The target was a DUF721 domain-containing protein from Rickettsiaceae.

Target sequence: MKSIINDVNKIVRKSLNRTHPAMADIMINWGSIVGGKFGKISHPVKITTEYENKKKINTLHIRADNSSVSVELSFQQGIIIERIAIYLGYKAINKIRIIV

Starting minibinder sequence: DSEKKKREILKKLRDIRKKLKEFLEEEDEKGKGKGKRKAPSAETIFEIYQLFKEVAEVVHNEKKFRKALKEARKAFKKFAERFAEEEEEEEDQ

All structures and binding effects described here were computed rather than measured, and experiments might show otherwise.

The first variant, Y49I+F52A+N61M, amounted to a predicted setback relative to the starting design. It reduced two aromatic side chains on the binder's second helix and placed methionine in a loop. Neither sequence could be positioned reliably on the target, so contacts offered no explanation, and the starting sequence remained the working design.

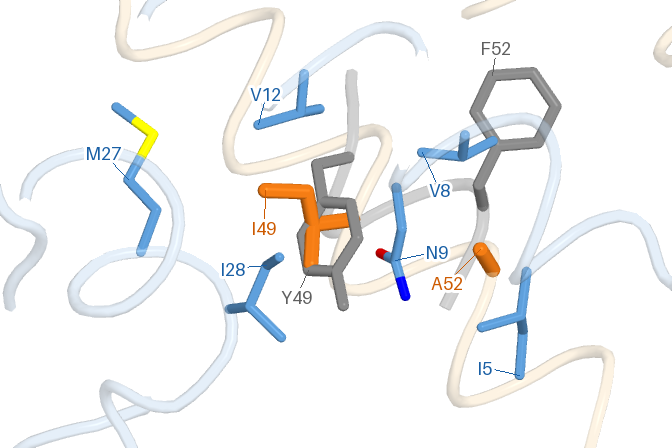
Y49I+F52A near target Ile5, Val8, Asn9, Val12, Met27 and Ile28, with old side chains in gray, new ones in orange and target residues in blue. Each close-up shows one of several predicted models, with close polar atoms joined by dashes; some don't hold up in repeat predictions, and the text doesn't count them.

With D15K+Y49M+A56I, predicted affinity did not depart appreciably from that of the working design. The variant did adopt a defined pose. On the second helix, Met49 lay against target Val12, Met27 and Ile28, and Ile56 against target Ile4 and Ile5, while Lys15 on the first helix made no lasting contact. These hydrophobic pairings brought no net benefit, and the variant was set aside.

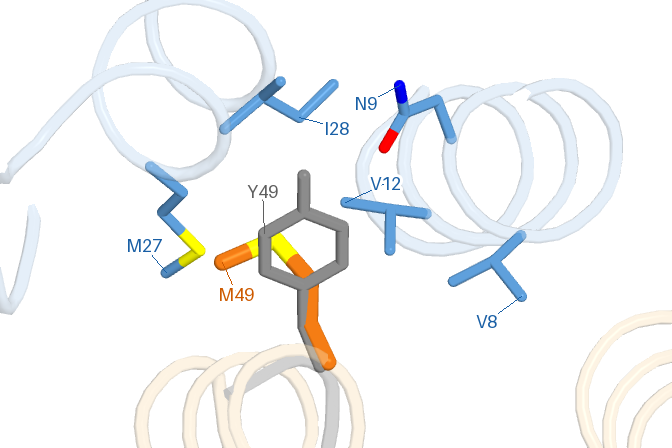
Y49M beside target Val8, Asn9, Val12, Met27 and Ile28.

The A42L+E47R variant was expected to associate with the target more readily than the working design, and replaced it. Both substitutions lay on the second helix. In the newly defined pose, Leu42 nestled against target Leu16, His20, Met23 and Met27, whereas Arg47 had no consistent partner. Leucine plausibly filled a largely nonpolar patch that alanine was too short to reach, although the two substitutions were not tested separately.

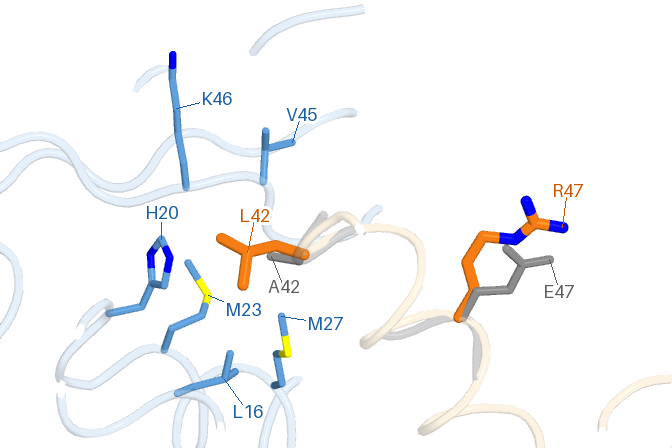
A42L+E47R with target Leu16, His20, Met23, Met27, Val45 and Lys46.

Y49L+K77R proved a neutral change in the predictions and was not retained. Binder Tyr49 had spanned target Ile5, Val8, Asn9, Val12 and Ile28, forming a hydrogen bond to Asn9. Leucine gave up that bond and covered Val12, Met27 and Ile28, while on the third helix Arg77 met target Ile11 as lysine had. Binder Leu42 lost target Met23, but new contacts from binder Ile45, Phe52 and Ala56 may have compensated.

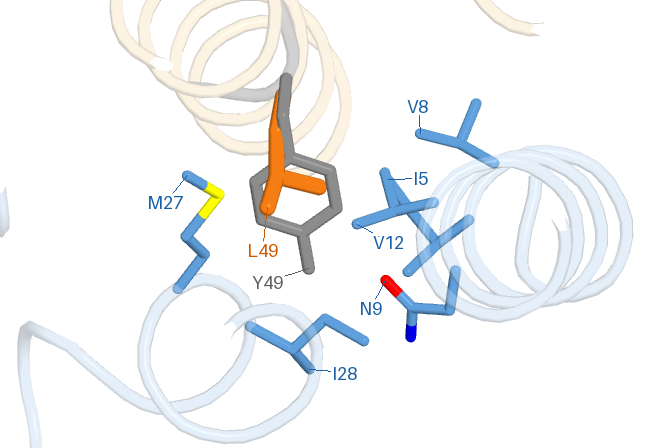
Y49L among target Ile5, Val8, Asn9, Val12, Met27 and Ile28.

For E62Y+R73N, computed affinity declined steeply from the working design, and the pose became uncertain. Binder Glu62, in a loop, had no regular partner, but Arg73 on the third helix had rested on target Ile4 and formed a salt bridge with target Asp7. Short, neutral asparagine was poorly suited to either role, though the tyrosine could also have been responsible.

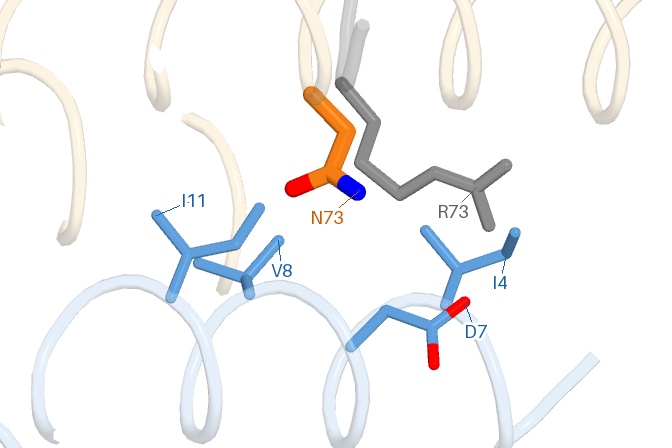
R73N near target Ile4, Asp7, Val8 and Ile11.

The F46L+A80V variant was predicted to bind less readily than the working design. On the second helix, Phe46 had contacted target Met27, Trp30, His43 and Pro44, and the smaller leucine no longer reached Trp30. On the third helix, Val80 exchanged alanine's backbone hydrogen bond to target Ser15 for packing against Ile11, Ser15 and Leu16. Binder Leu42 also lost target Met27, and binder Glu88 and Glu91 lost target Arg18. The added packing apparently could not offset these losses.

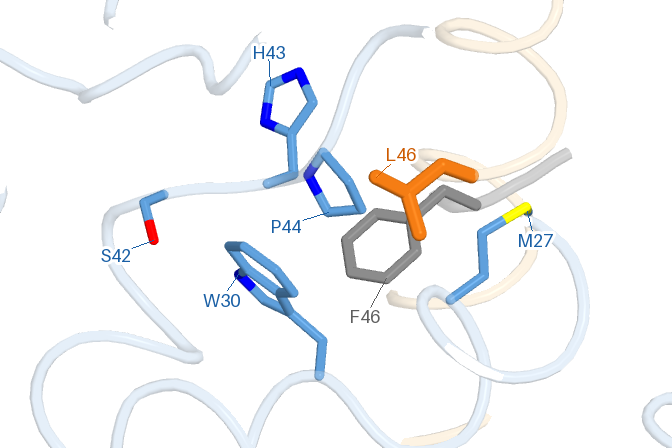
F46L with target Met27, Trp30, Ser42, His43 and Pro44.

L42Q+Y49L was a large predicted setback, leaving no dependable pose. It put a polar amide where binder Leu42 had met target Leu16, His20, Met23 and Met27, and removed the hydroxyl that bonded to target Asn9. Because Y49L had been tolerated alongside K77R, glutamine in this nonpolar patch was the likelier cause.

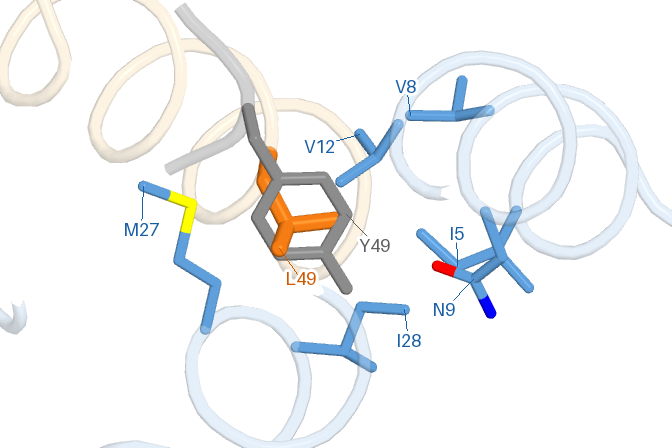
Y49L shown against target Ile5, Val8, Asn9, Val12, Met27 and Ile28.

With F79A+E90K+E91A, all on the third helix, modelled affinity improved, and this variant became the working design. Positions 79 and 90 had no persistent target contact before or after. Binder Glu91 gave up its salt bridge with target Arg18, leaving an alanine that only grazed target Thr19. Binder Ala80 also lost its hydrogen bond to target Ser15, and binder Phe83 its contact with target His20. The contacts did not explain the gain, but that salt bridge was evidently dispensable.

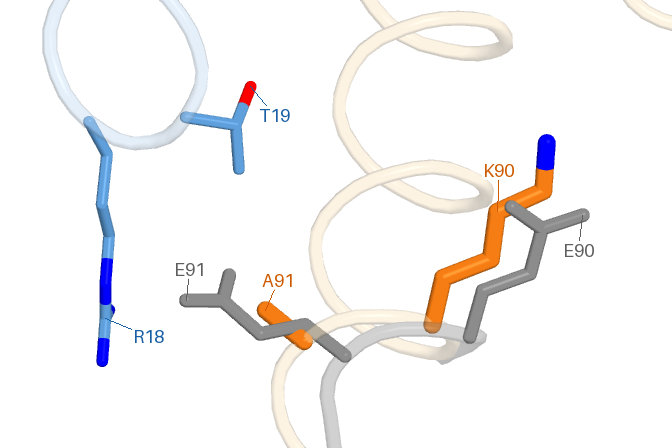
E90K+E91A near target Arg18 and Thr19.

The L42F+E87A variant was expected to associate less readily than this new working design. Phe42 kept leucine's contacts with target Met23 and Met27, but left Leu16 for Pro44 and Val45. On the third helix, Ala87 retained target Thr19 and lost the contact glutamate had made with His20. New contacts from binder Tyr49 to target Met27 and binder Ala84 to target Arg18 did not appear to compensate.

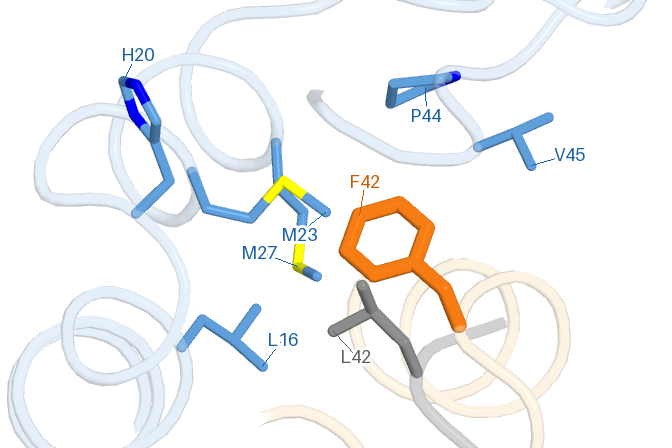
L42F with target Leu16, His20, Met23, Met27, Pro44 and Val45.

L42F+Y49M was, on balance, a predicted setback. Here Phe42 kept target Leu16, Met23 and Met27 and added His20 and Lys46, while binder Phe83 regained His20. Met49 covered target Val8, Val12, Met27 and Ile28, but lost Ile5 and the hydrogen bond to Asn9. Both variants bearing Phe42 had fared worse, suggesting that leucine fitted this patch better than a rigid ring, although each carried another substitution.

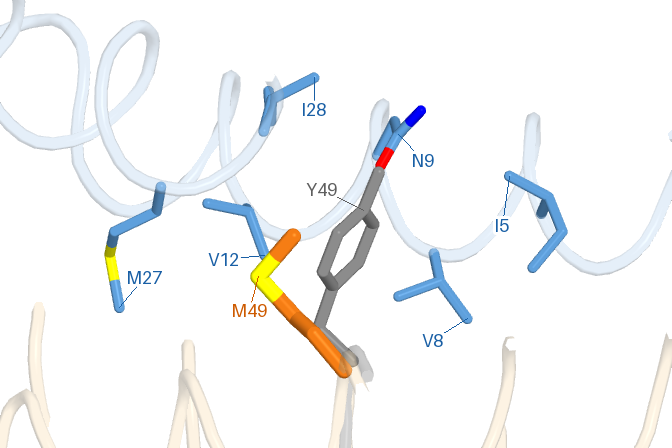
Y49M among target Ile5, Val8, Asn9, Val12, Met27 and Ile28.

For L69Q+R73L, predicted affinity rose above that of the working design, and both third-helix substitutions were carried forward. Gln69 settled against target Ile4, which leucine had only brushed. Leu73 surrendered arginine's salt bridge with target Asp7 but stayed against that residue and added Val8 and Ile11. Target His20 gained binder Phe83 and lost its packing with binder Glu87. Covering the nonpolar face of the target's first helix was probably worth more than an exposed ion pair, though the gain belonged to the substitutions jointly.

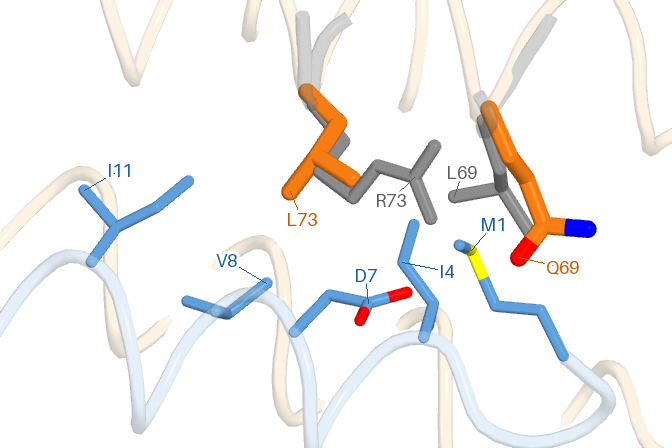
L69Q+R73L beside target Met1, Ile4, Asp7, Val8 and Ile11.

The K11R+K77R variant was predicted to bind about as readily as the working design and was not adopted. Both substitutions preserved positive charge. Binder position 11, on the first helix, stayed clear of the target, and Arg77 lay on target Ile11 as lysine had, presumably through its aliphatic stem. A new salt bridge from binder Glu43 to target Arg63 and a hydrogen bond from binder Gln50 to the backbone of target Gly39 brought no evident benefit.

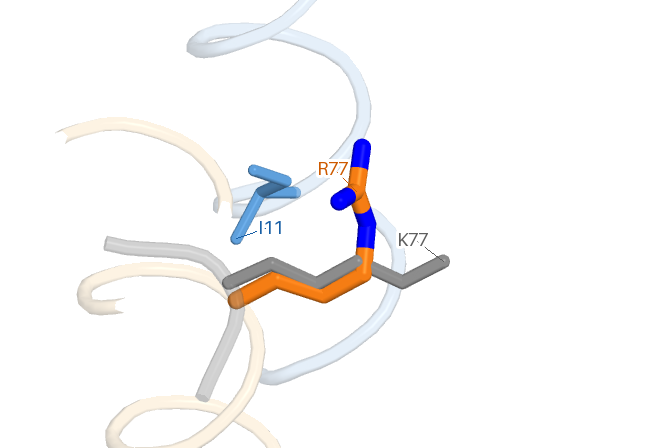
K77R next to target Ile11.

F46L+K77R represented a setback in the predictions. Leu46 retained target Met27 and His43 and reached Val45, but lost Trp30 and Pro44. Despite some new contacts elsewhere, binder Leu42 parted from target Met27 and binder Glu43 from target His43. Arg77 still met target Ile11 and had appeared in neutral variants, so the missing aromatic ring at position 46 was the probable cause.

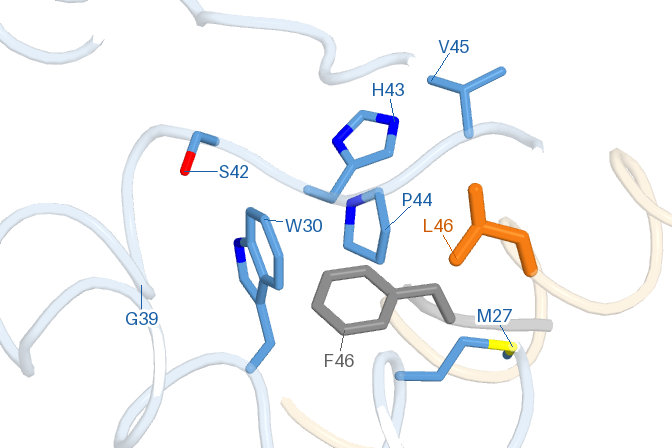
F46L with target Met27, Trp30, Gly39, Ser42, His43, Pro44 and Val45.

With F46L+N61D, computed affinity fell below that of the working design. Leu46 shifted onto target Met23, Met27 and Val45, away from Trp30, His43 and Pro44, and the neighboring binder residues Leu42 and Glu43 again lost their respective target partners Met27 and His43. In the loop, Asp61 dropped asparagine's marginal contact with target Lys2. Loss of Trp30 had accompanied F46L in each defined pose, suggesting that this site needed phenylalanine's reach and flat face.

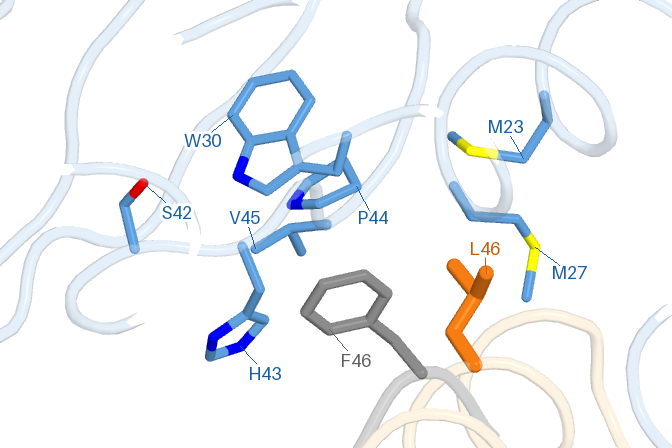
F46L near target Met23, Met27, Trp30, Ser42, His43, Pro44 and Val45.

The E8R+E62F+E81D variant was expected to associate far less readily than the working design. Binder positions 8, on the first helix, and 62, in the loop, remained without stable partners. On the third helix, Asp81 gained a hydrogen bond to target Ser15 and a salt bridge with target Arg18, where glutamate had made no steady contact. Binder Phe83 lost target His20, but contacts were gained elsewhere and did not account for so large a decline. Both variants with an aromatic residue at position 62 had fared badly, possibly through an effect on the binder itself.

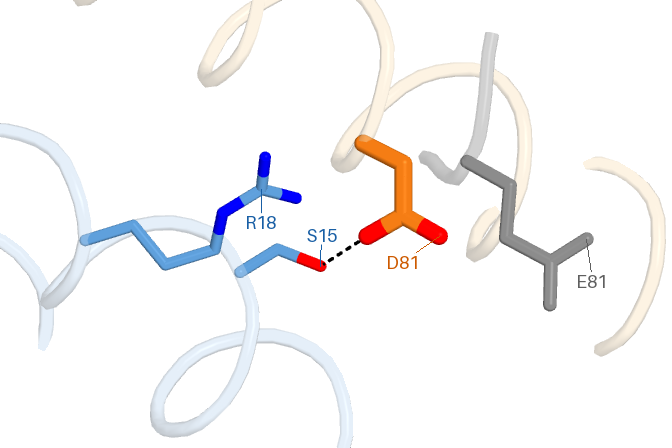
E81D with target Ser15 and Arg18.

F76L+E88Q, both on the third helix, amounted to a large predicted setback. Binder Phe76 had covered target Val8, Ile11 and Val12, whereas leucine reached only Val8. Gln88 formed a hydrogen bond with target Arg18, which glutamate had scarcely touched, and binder Glu43 paired with target Arg63, while binder Glu87 lost its hydrogen bond to target His20. The new polar contacts probably could not replace the ring's hydrophobic coverage.

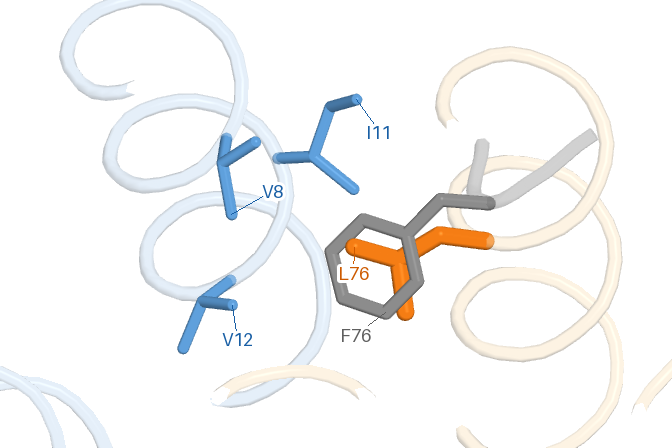
F76L against target Val8, Ile11 and Val12.

For R17K+F46L+Y49L, predicted affinity declined sharply, and no reliable pose remained. Binder Arg17, on the first helix, had not engaged the target. The other substitutions removed both the ring that reached target Trp30 and the tyrosine that lay along the target's first helix and bonded to Asn9. Shrinking both aromatic residues together probably left the second helix too little to anchor it.

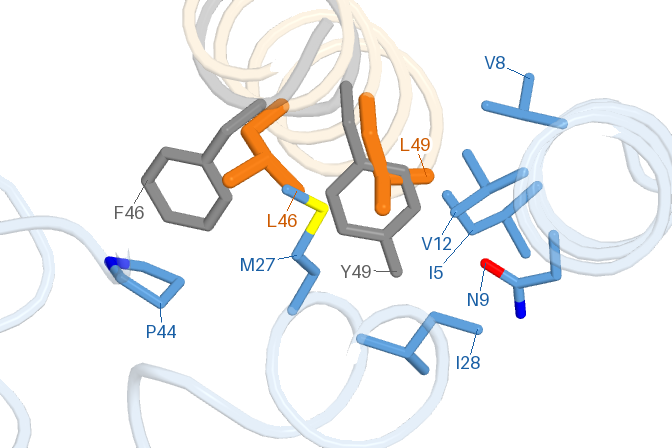
F46L+Y49L laid onto the working design's pose, with target Ile5, Val8, Asn9, Val12, Met27, Ile28 and Pro44.

The best design overall combined A42L+E47R, F79A+E90K+E91A and L69Q+R73L. It was predicted to bind far better than the starting design, through a confidently modelled interface.

Final sequence: DSEKKKREILKKLRDIRKKLKEFLEEEDEKGKGKGKRKAPSLETIFRIYQLFKEVAEVVHNEKKFRKAQKEALKAFKKAAERFAEEEEEKADQ

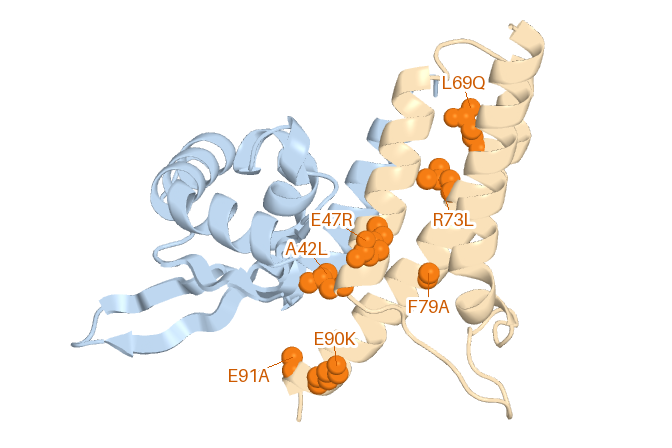
The final complex, with the target in pale blue, the binder in pale orange and side chains that differ from the start as orange spheres.

For this target, the predictions favored a mainly hydrophobic surface formed by the binder's second and third helices. On the second, they favored leucine at position 42 against target Leu16, Met23 and Met27, and phenylalanine at 46 against target Met27, Trp30, His43 and Pro44. Tyrosine at 49 combined packing with a hydrogen bond to target Asn9, although leucine was tolerated there in one combination. On the third helix, they favored leucine at 73 and phenylalanine at 76 over target Val8 and Ile11, with glutamine at 69 on target Ile4 and either lysine or arginine at 77. Binder Phe52 and Lys53 covered the start of the target's first helix and Phe83 and Ala84 its far end, while Glu43 and Glu87 formed hydrogen bonds to target His43 and His20, respectively.

With the caveat that substitutions were always tested in combination, the predictions argued against shrinking binder Phe46 or Phe76, placing glutamine or phenylalanine at 42, or introducing asparagine at 73 or an aromatic residue at 62. Salt bridges to target Asp7 and Arg18 were expendable, and new ones to Arg18 or Arg63 never accompanied an improvement. The predictions favored well-fitted nonpolar side chains over additional charged contacts at the rim.